# Nanobody mutations at the interface with a DUF971 domain-containing protein

The target was a DUF971 domain-containing protein from Balneolaceae.

Target sequence: MEPSTTPAGLEIDNENQKMLIEWGDGHLSVYPLYGLRKNCPCVVCRGGHSQMNKFEPEAFFEKDPARMEITSVKQIGNHALQITWHDGHDTGMYRWSTLRELDPENHKELDQ

Starting nanobody, numbered sequentially rather than by an antibody scheme: EVQLVESGGGLVQAGGSLRLSCVASGITVGINELAWYRQPPGNERDWVATISPLGIKYADSVKGRFTVSRDNAKNTLYLQMNSLEPEDTATYYCWDNDNEIWGQGTLVTVSS

All structures here were modeled, so every effect on binding is a prediction rather than a measurement.

## CDR2 and the target surface around I12

The L54N mutant underperformed the starting sequence in silico. The CDR2 leucine had rested against target I12 and S72. Asparagine kept the I12 contact, lost S72 and formed a hydrogen bond to the backbone of target I70. That bond apparently did not repay the cost of placing a polar amide beside a hydrophobic isoleucine.

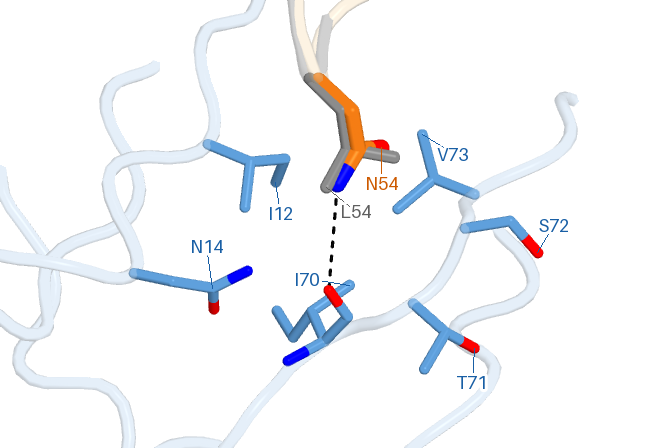
L54N near target I12, I70 and S72, with the old side chain in gray, the new one in orange and target residues in blue. In every panel, a dashed line is a polar contact in that particular model; some don't hold up in repeat predictions, and the text doesn't count them.

P53R also ranked lower than the starting sequence. The CDR2 proline had lain against target L10 and V73 and shared a backbone hydrogen bond with I12. Arginine preserved all of this and added a bond to the V73 backbone, while binder D98 switched from the backbone of target Q75 to its side chain. The contacts did not explain the loss, though a flexible, charged residue may have suited this nonpolar spot poorly.

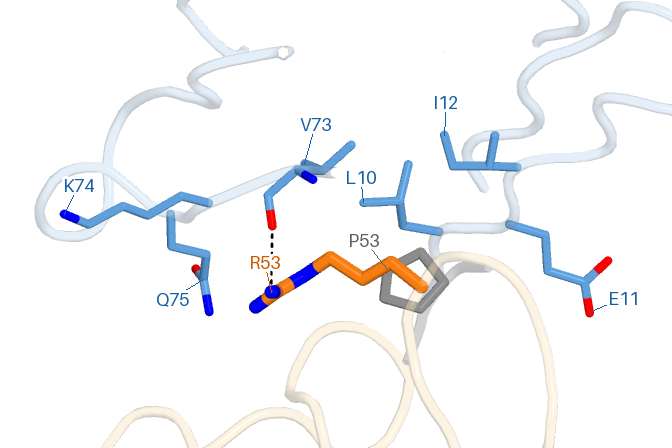
P53R with target L10, I12 and V73.

## CDR1, CDR2 and CDR3 across the target's strands

G30W/L54M/D98N produced a predicted gain and became the parent sequence. In CDR1, G30 had offered only a backbone hydrogen bond to target L10, whereas tryptophan spread over P7, A8, G9 and L10. These mostly small, nonpolar residues plausibly suited a broad ring. M54 retained target I12 and traded S72 for T71, and N98 in CDR3 gave up the bond to the Q75 backbone, only grazing V73 and K74.

Their neighbors adjusted too. Binder T28 left target A8 to hydrogen-bond with Q75, binder I31 left P7 and G9, and binder P53 gained contact with I12. With the mutations made together, none could be credited individually.

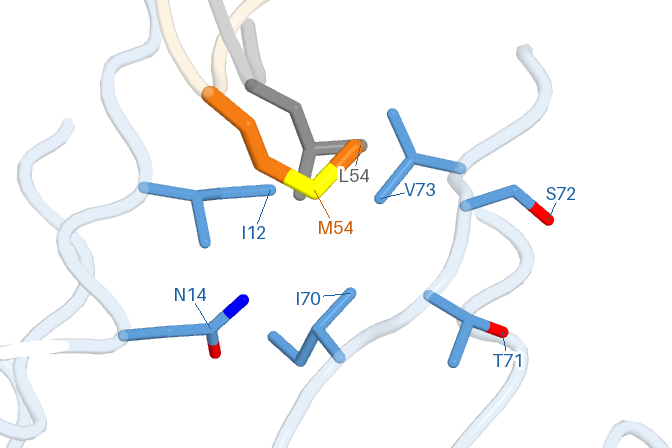
L54M with target I12, T71 and S72.

Computed binding went down sharply with T28N/I31G/P53A. In the parent sequence, I31 of CDR1 had nestled against target K74, Q75 and W96. Glycine there only brushed Q75, as did N28, which lost the threonine's hydrogen bond. A53 held target L10 and the backbone bond to I12 but no longer rested against I12. Although binder W30 reached Q75, the combined loss of nonpolar contact was a likely cause.

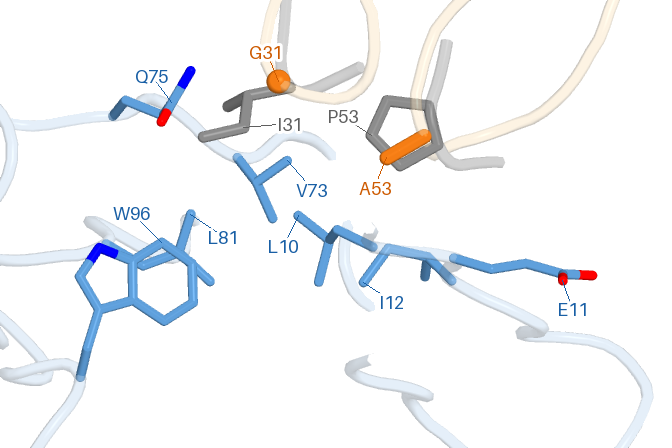
P53A and I31G with target L10, I12, Q75 and W96.

W30T/P53S/M54F ranked far lower than the parent sequence. T30 replaced the tryptophan's coverage of target P7 through L10 with a hydrogen bond to the A8 backbone. S53 bonded to the L10 backbone and kept both the L10 contact and the backbone bond to I12, but lost its packing with I12. F54 extended the methionine's reach to target I70 and S72, and binder I31 picked up L10. Exchanging rings for small polar groups at 30 and 53 may have been costly, but this mutant could not separate the effects.

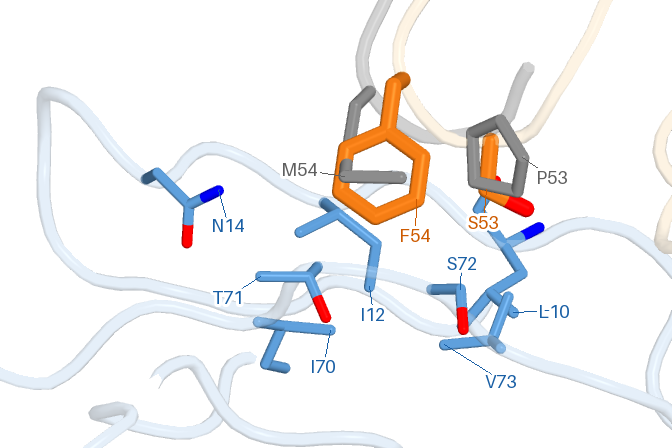
M54F and P53S with target L10, I12, I70, T71 and S72.

## Binder positions 31 and 53, facing target L10, I12 and Q75

P53I was predicted to be strongly deleterious. The mutant could not be placed reliably on the target, so there were no new contacts to compare with the proline's hold on target L10 and I12. Isoleucine is nonpolar too, which suggested that the proline's compact shape or its restraint of the backbone mattered.

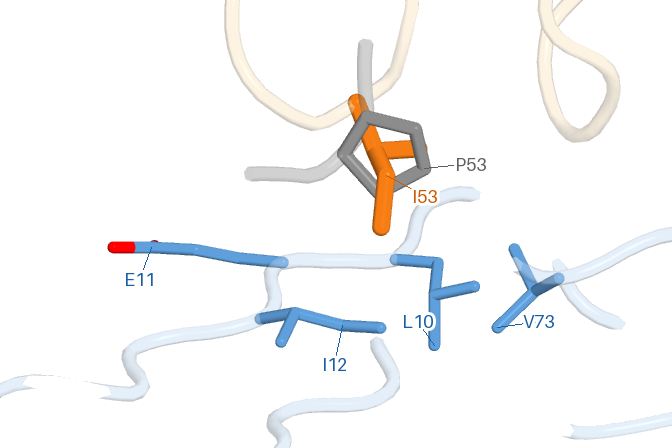
P53I with target L10, E11, I12 and V73.

I31F underperformed the parent sequence in silico. Phenylalanine kept target K74 and Q75 and reached L10, V73 and L81, but lost W96. Binder T28 also lost its hydrogen bond to Q75, and binder P53 its packing with I12. The larger ring appeared to gain its wider reach by unsettling the contacts around it.

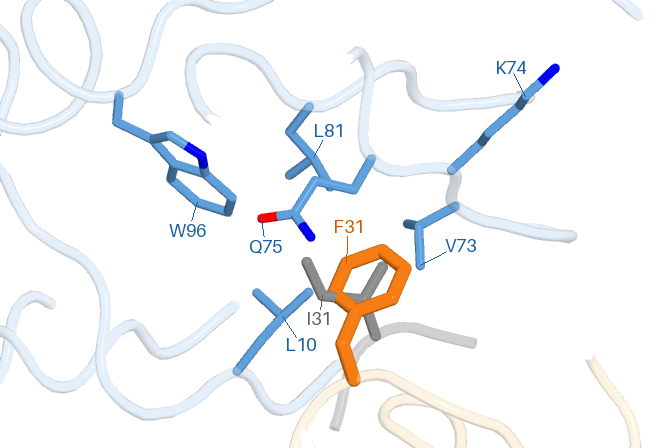
I31F with target L10, V73, Q75, L81 and W96.

A large predicted loss followed I31D/P53L/N98K, for which modeling gave no dependable binding arrangement. The mutant put a charge where isoleucine had met target W96, removed the proline beside L10 and I12, and introduced lysine where asparagine had skimmed target K74. Each was a conceivable liability, but the damage could not be assigned.

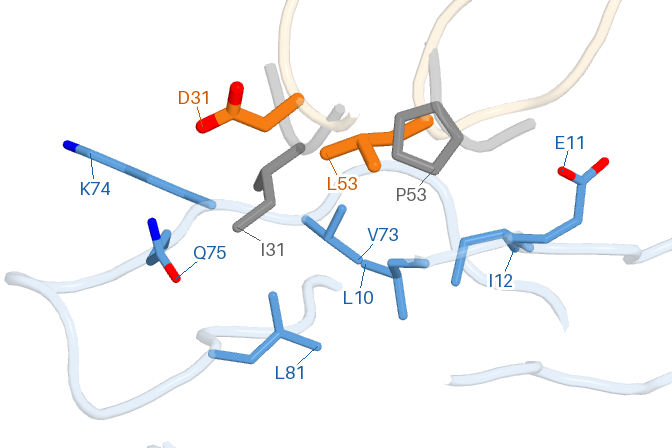
P53L and I31D with target L10, I12, K74 and Q75.

T28S/P53S/N98S ranked much lower than the parent sequence. S28 hydrogen-bonded to target Q75 through both side chain and backbone, and S53 retained the proline's contacts with L10 and I12. S98 turned a glancing contact with target K74 into closer packing and a backbone hydrogen bond, while binder N32 bonded to the Q75 backbone. These richer contacts did not account for the result. A looser CDR2 without its proline was one possibility.

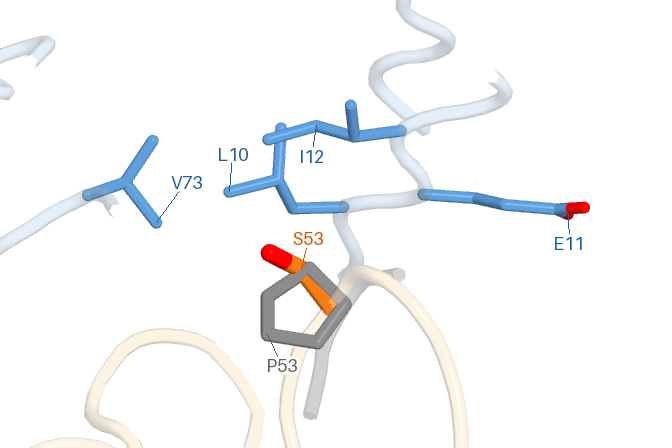
P53S with target L10, E11, I12 and V73.

With W30G/M54A/N98D, computed binding went down steeply. The pose shifted, and the restored G30 and D98 recovered their original bonds to the backbones of target L10 and Q75. Binder T28 returned to A8 and binder I31 to P7 and G9. However, the tryptophan's coverage was gone, and A54 scarcely reached target I12.

The bond from binder T28 to Q75 was lost, along with the packing of binder P53 against I12 and a bond from framework N72 to the target's A8 backbone. The recovered hydrogen bonds seemed a poor substitute for bulky nonpolar side chains.

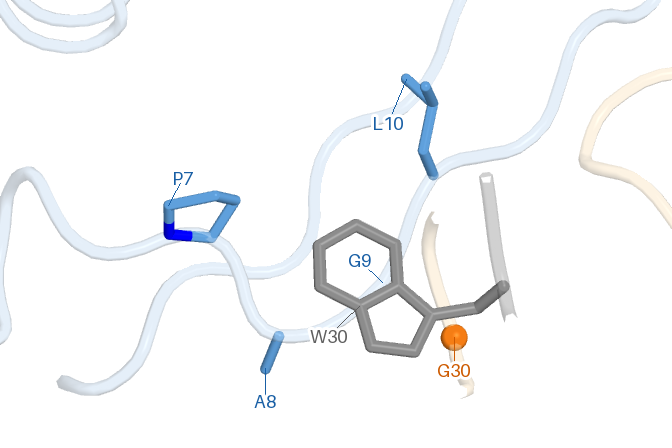
W30G with target P7, A8, G9 and L10.

I31D alone was predicted to be highly deleterious. The nanobody adopted a different pose, in which D31 lay against target H79 and bonded to it through the backbone, abandoning the isoleucine's site at K74, Q75 and W96. A carboxylate is expensive to remove from water, which probably made that site unfavorable for it.

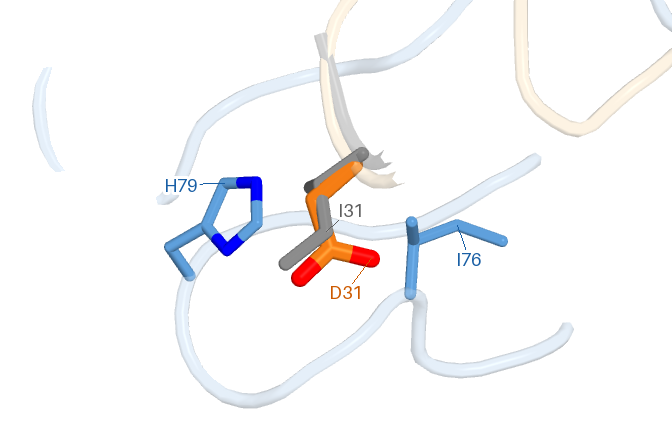
I31D with target I76 and H79, with the old binder laid onto the new pose.

I31T underperformed by a wide margin in silico. Threonine branches like isoleucine but is shorter and polar, and it kept only target Q75, losing K74 and W96. Binder W30 gained contact with W96, apparently without compensating. Branching alone thus seemed insufficient at position 31.

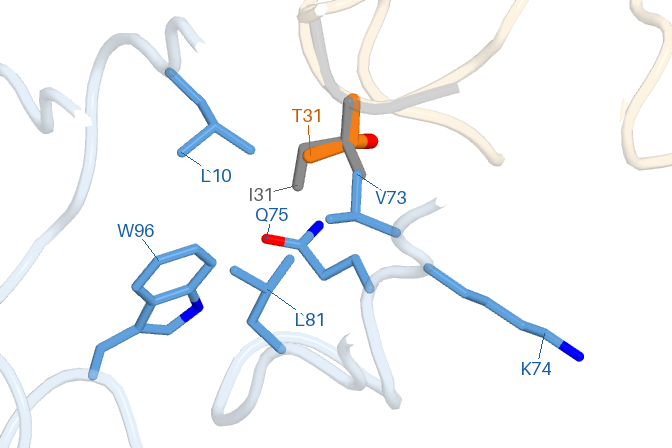
I31T with target K74, Q75 and W96.

The P53V mutant showed a large predicted loss. Valine reproduced the proline's contacts with target L10 and I12, including the backbone bond, though binder T28 lost its hydrogen bond to Q75. So small a change in contacts hardly explained the drop. Since valine is close to proline in size and nonpolar character, the result pointed toward the ring's control of loop shape.

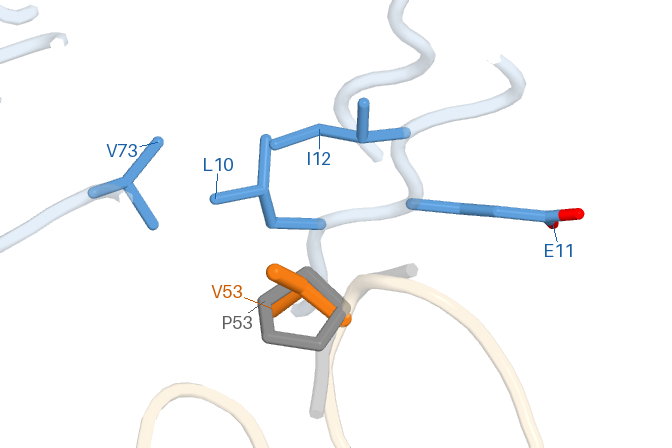
P53V with target L10, I12 and V73.

P53W likewise ranked far lower, and no trustworthy placement on the target emerged. Tryptophan may have been too bulky where the binder's backbone met that of target I12. Bulk could not be the general explanation, however, as the long arginine had been accommodated in the starting sequence and the small valine had also fared badly. What these substitutions shared was removal of the proline.

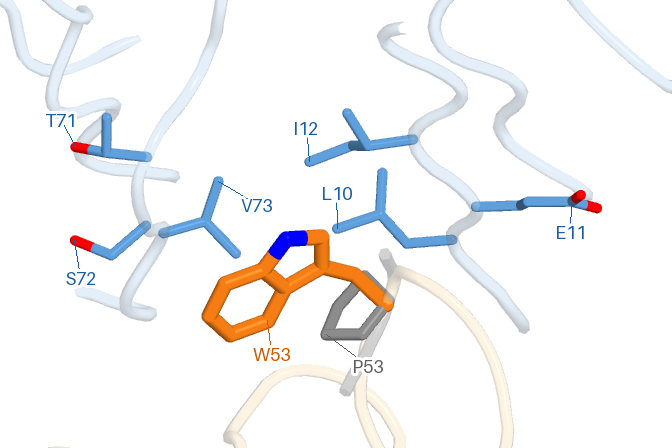
P53W with target L10, I12, S72 and V73.

For I31N/P53R/N98L, computed binding went down heavily. The modeled complex was too uncertain to show what replaced the old contacts, including those of N98 with target V73 and K74. The result agreed with earlier losses from polar residues at binder position 31 and from arginine at 53, and revealed little about leucine at 98.

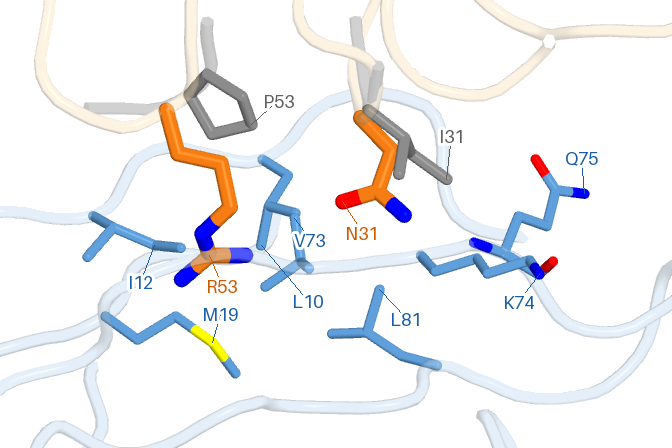
P53R and I31N with target L10, I12, V73 and Q75, with the mutant laid onto the parent's pose.

I31S brought another large predicted loss. Serine hydrogen-bonded to target Q75 but gave up the isoleucine's packing with K74, Q75 and W96. As with threonine, binder W30 gained contact with W96, and here binder P53 also lost its packing with I12. A polar bond to Q75 apparently could not stand in for a well-fitted hydrocarbon side chain.

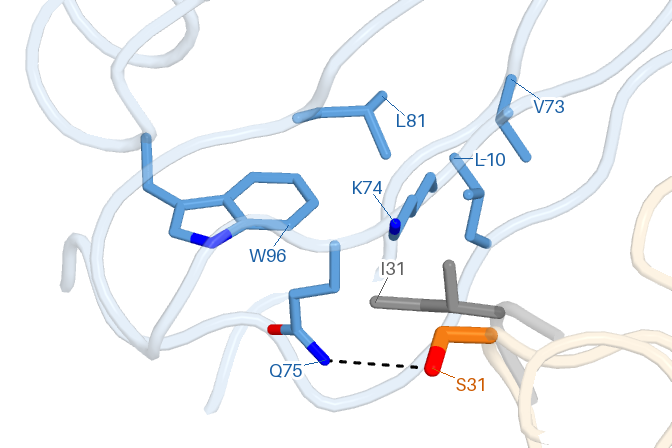
I31S with target K74, Q75 and W96.

## The target's I70–S72 stretch and the CDR1 contacts

M54F outperformed the parent sequence in silico and replaced it. Phenylalanine kept the methionine's contacts with target I12 and T71 and added I70 and S72, with no other gains or losses of note. A flat, rigid ring plausibly covered this patch more fully than a flexible chain. Because the same mutation had been part of W30T/P53S/M54F, that mutant's loss most likely came from W30T, P53S or both.

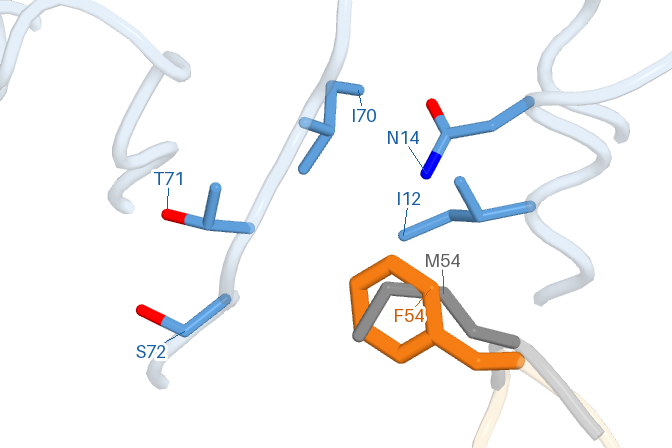
M54F with target I12, I70, T71 and S72.

T28I/W30G/F54L ranked lower than the new parent sequence. I28 exchanged the hydrogen bond to target Q75 for contact with P7 and A8, G30 offered only its backbone bond to L10, and L54 kept I12 and S72 while losing I70 and T71. Binder I31 moved from Q75 toward P7 and G9, binder P53 swapped its packing with I12 for V73, and framework N72 lost its bond to target A8. Removing both aromatic rings was a plausible cause, although T28I was never examined alone.

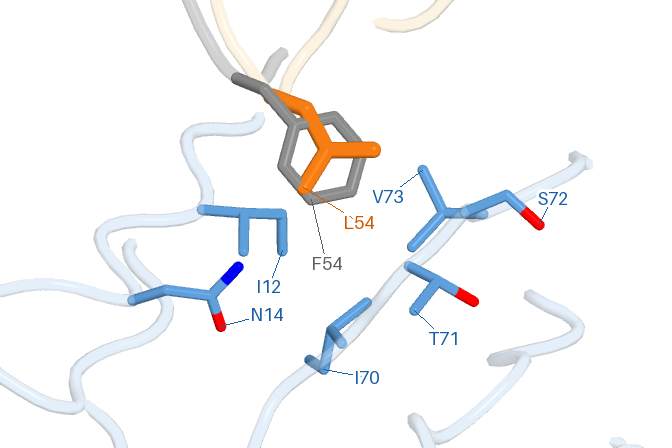
F54L with target I12, I70, T71 and S72.

T28S/I31M/F54N was predicted to be severely deleterious. S28 lost the bond to target Q75 and found no stable partner. M31, much like phenylalanine before it, reached target L10, V73, K74 and L81 and kept Q75 while losing W96. N54 touched I12 and bonded to the I70 backbone but gave up the ring's wider coverage, and binder P53 shifted from I12 to V73. The changes at 31 and 54 both echoed earlier losses, though their shares could not be separated.

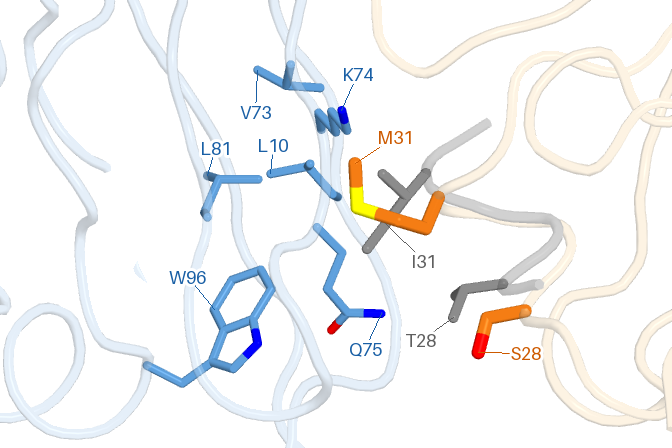
I31M and T28S with target L10, V73, Q75, L81 and W96.

## The resulting interface

The best design carried G30W/L54F/D98N relative to the starting nanobody. It ranked higher than that sequence, and its interface was predicted with confidence.

Final sequence: EVQLVESGGGLVQAGGSLRLSCVASGITVWINELAWYRQPPGNERDWVATISPFGIKYADSVKGRFTVSRDNAKNTLYLQMNSLEPEDTATYYCWDNNNEIWGQGTLVTVSS

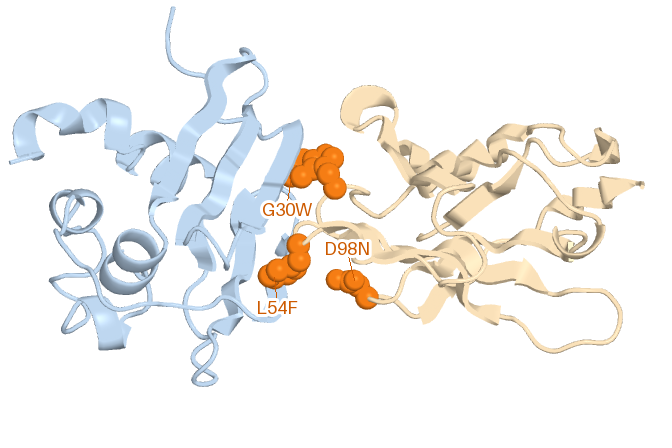
The whole final complex, with the target in pale blue, the binder in pale orange and side chains that differ from the start as orange spheres.

## What the target asks of a binder

The predictions favored an interface carried by CDR1 and CDR2, with aromatic side chains at binder positions 30 and 54. Phenylalanine at 54 covered target I12 and I70 through S72, and was the only mutation with an isolated predicted benefit. Tryptophan at 30 covered target P7 through L10, though its support came entirely from combined mutants.

Binder positions 31 and 53 appeared to need a precise fit. Isoleucine was preferred at 31, against target Q75 and W96, over smaller, polar and larger alternatives. Proline was preferred at 53, against target L10 and I12 and with a backbone bond to I12, and every mutant lacking it ranked lower. Hydrogen bonds from binder T28 to target Q75 and from framework N72 to the A8 backbone completed the interface. Position 98 made little contact, and its preference remained unresolved.

The models argued against replacing binder P53, putting charged or small polar residues at 31, and shrinking the side chains at 30 and 54. Above all, they disfavored trading well-fitted nonpolar contact for extra hydrogen bonds.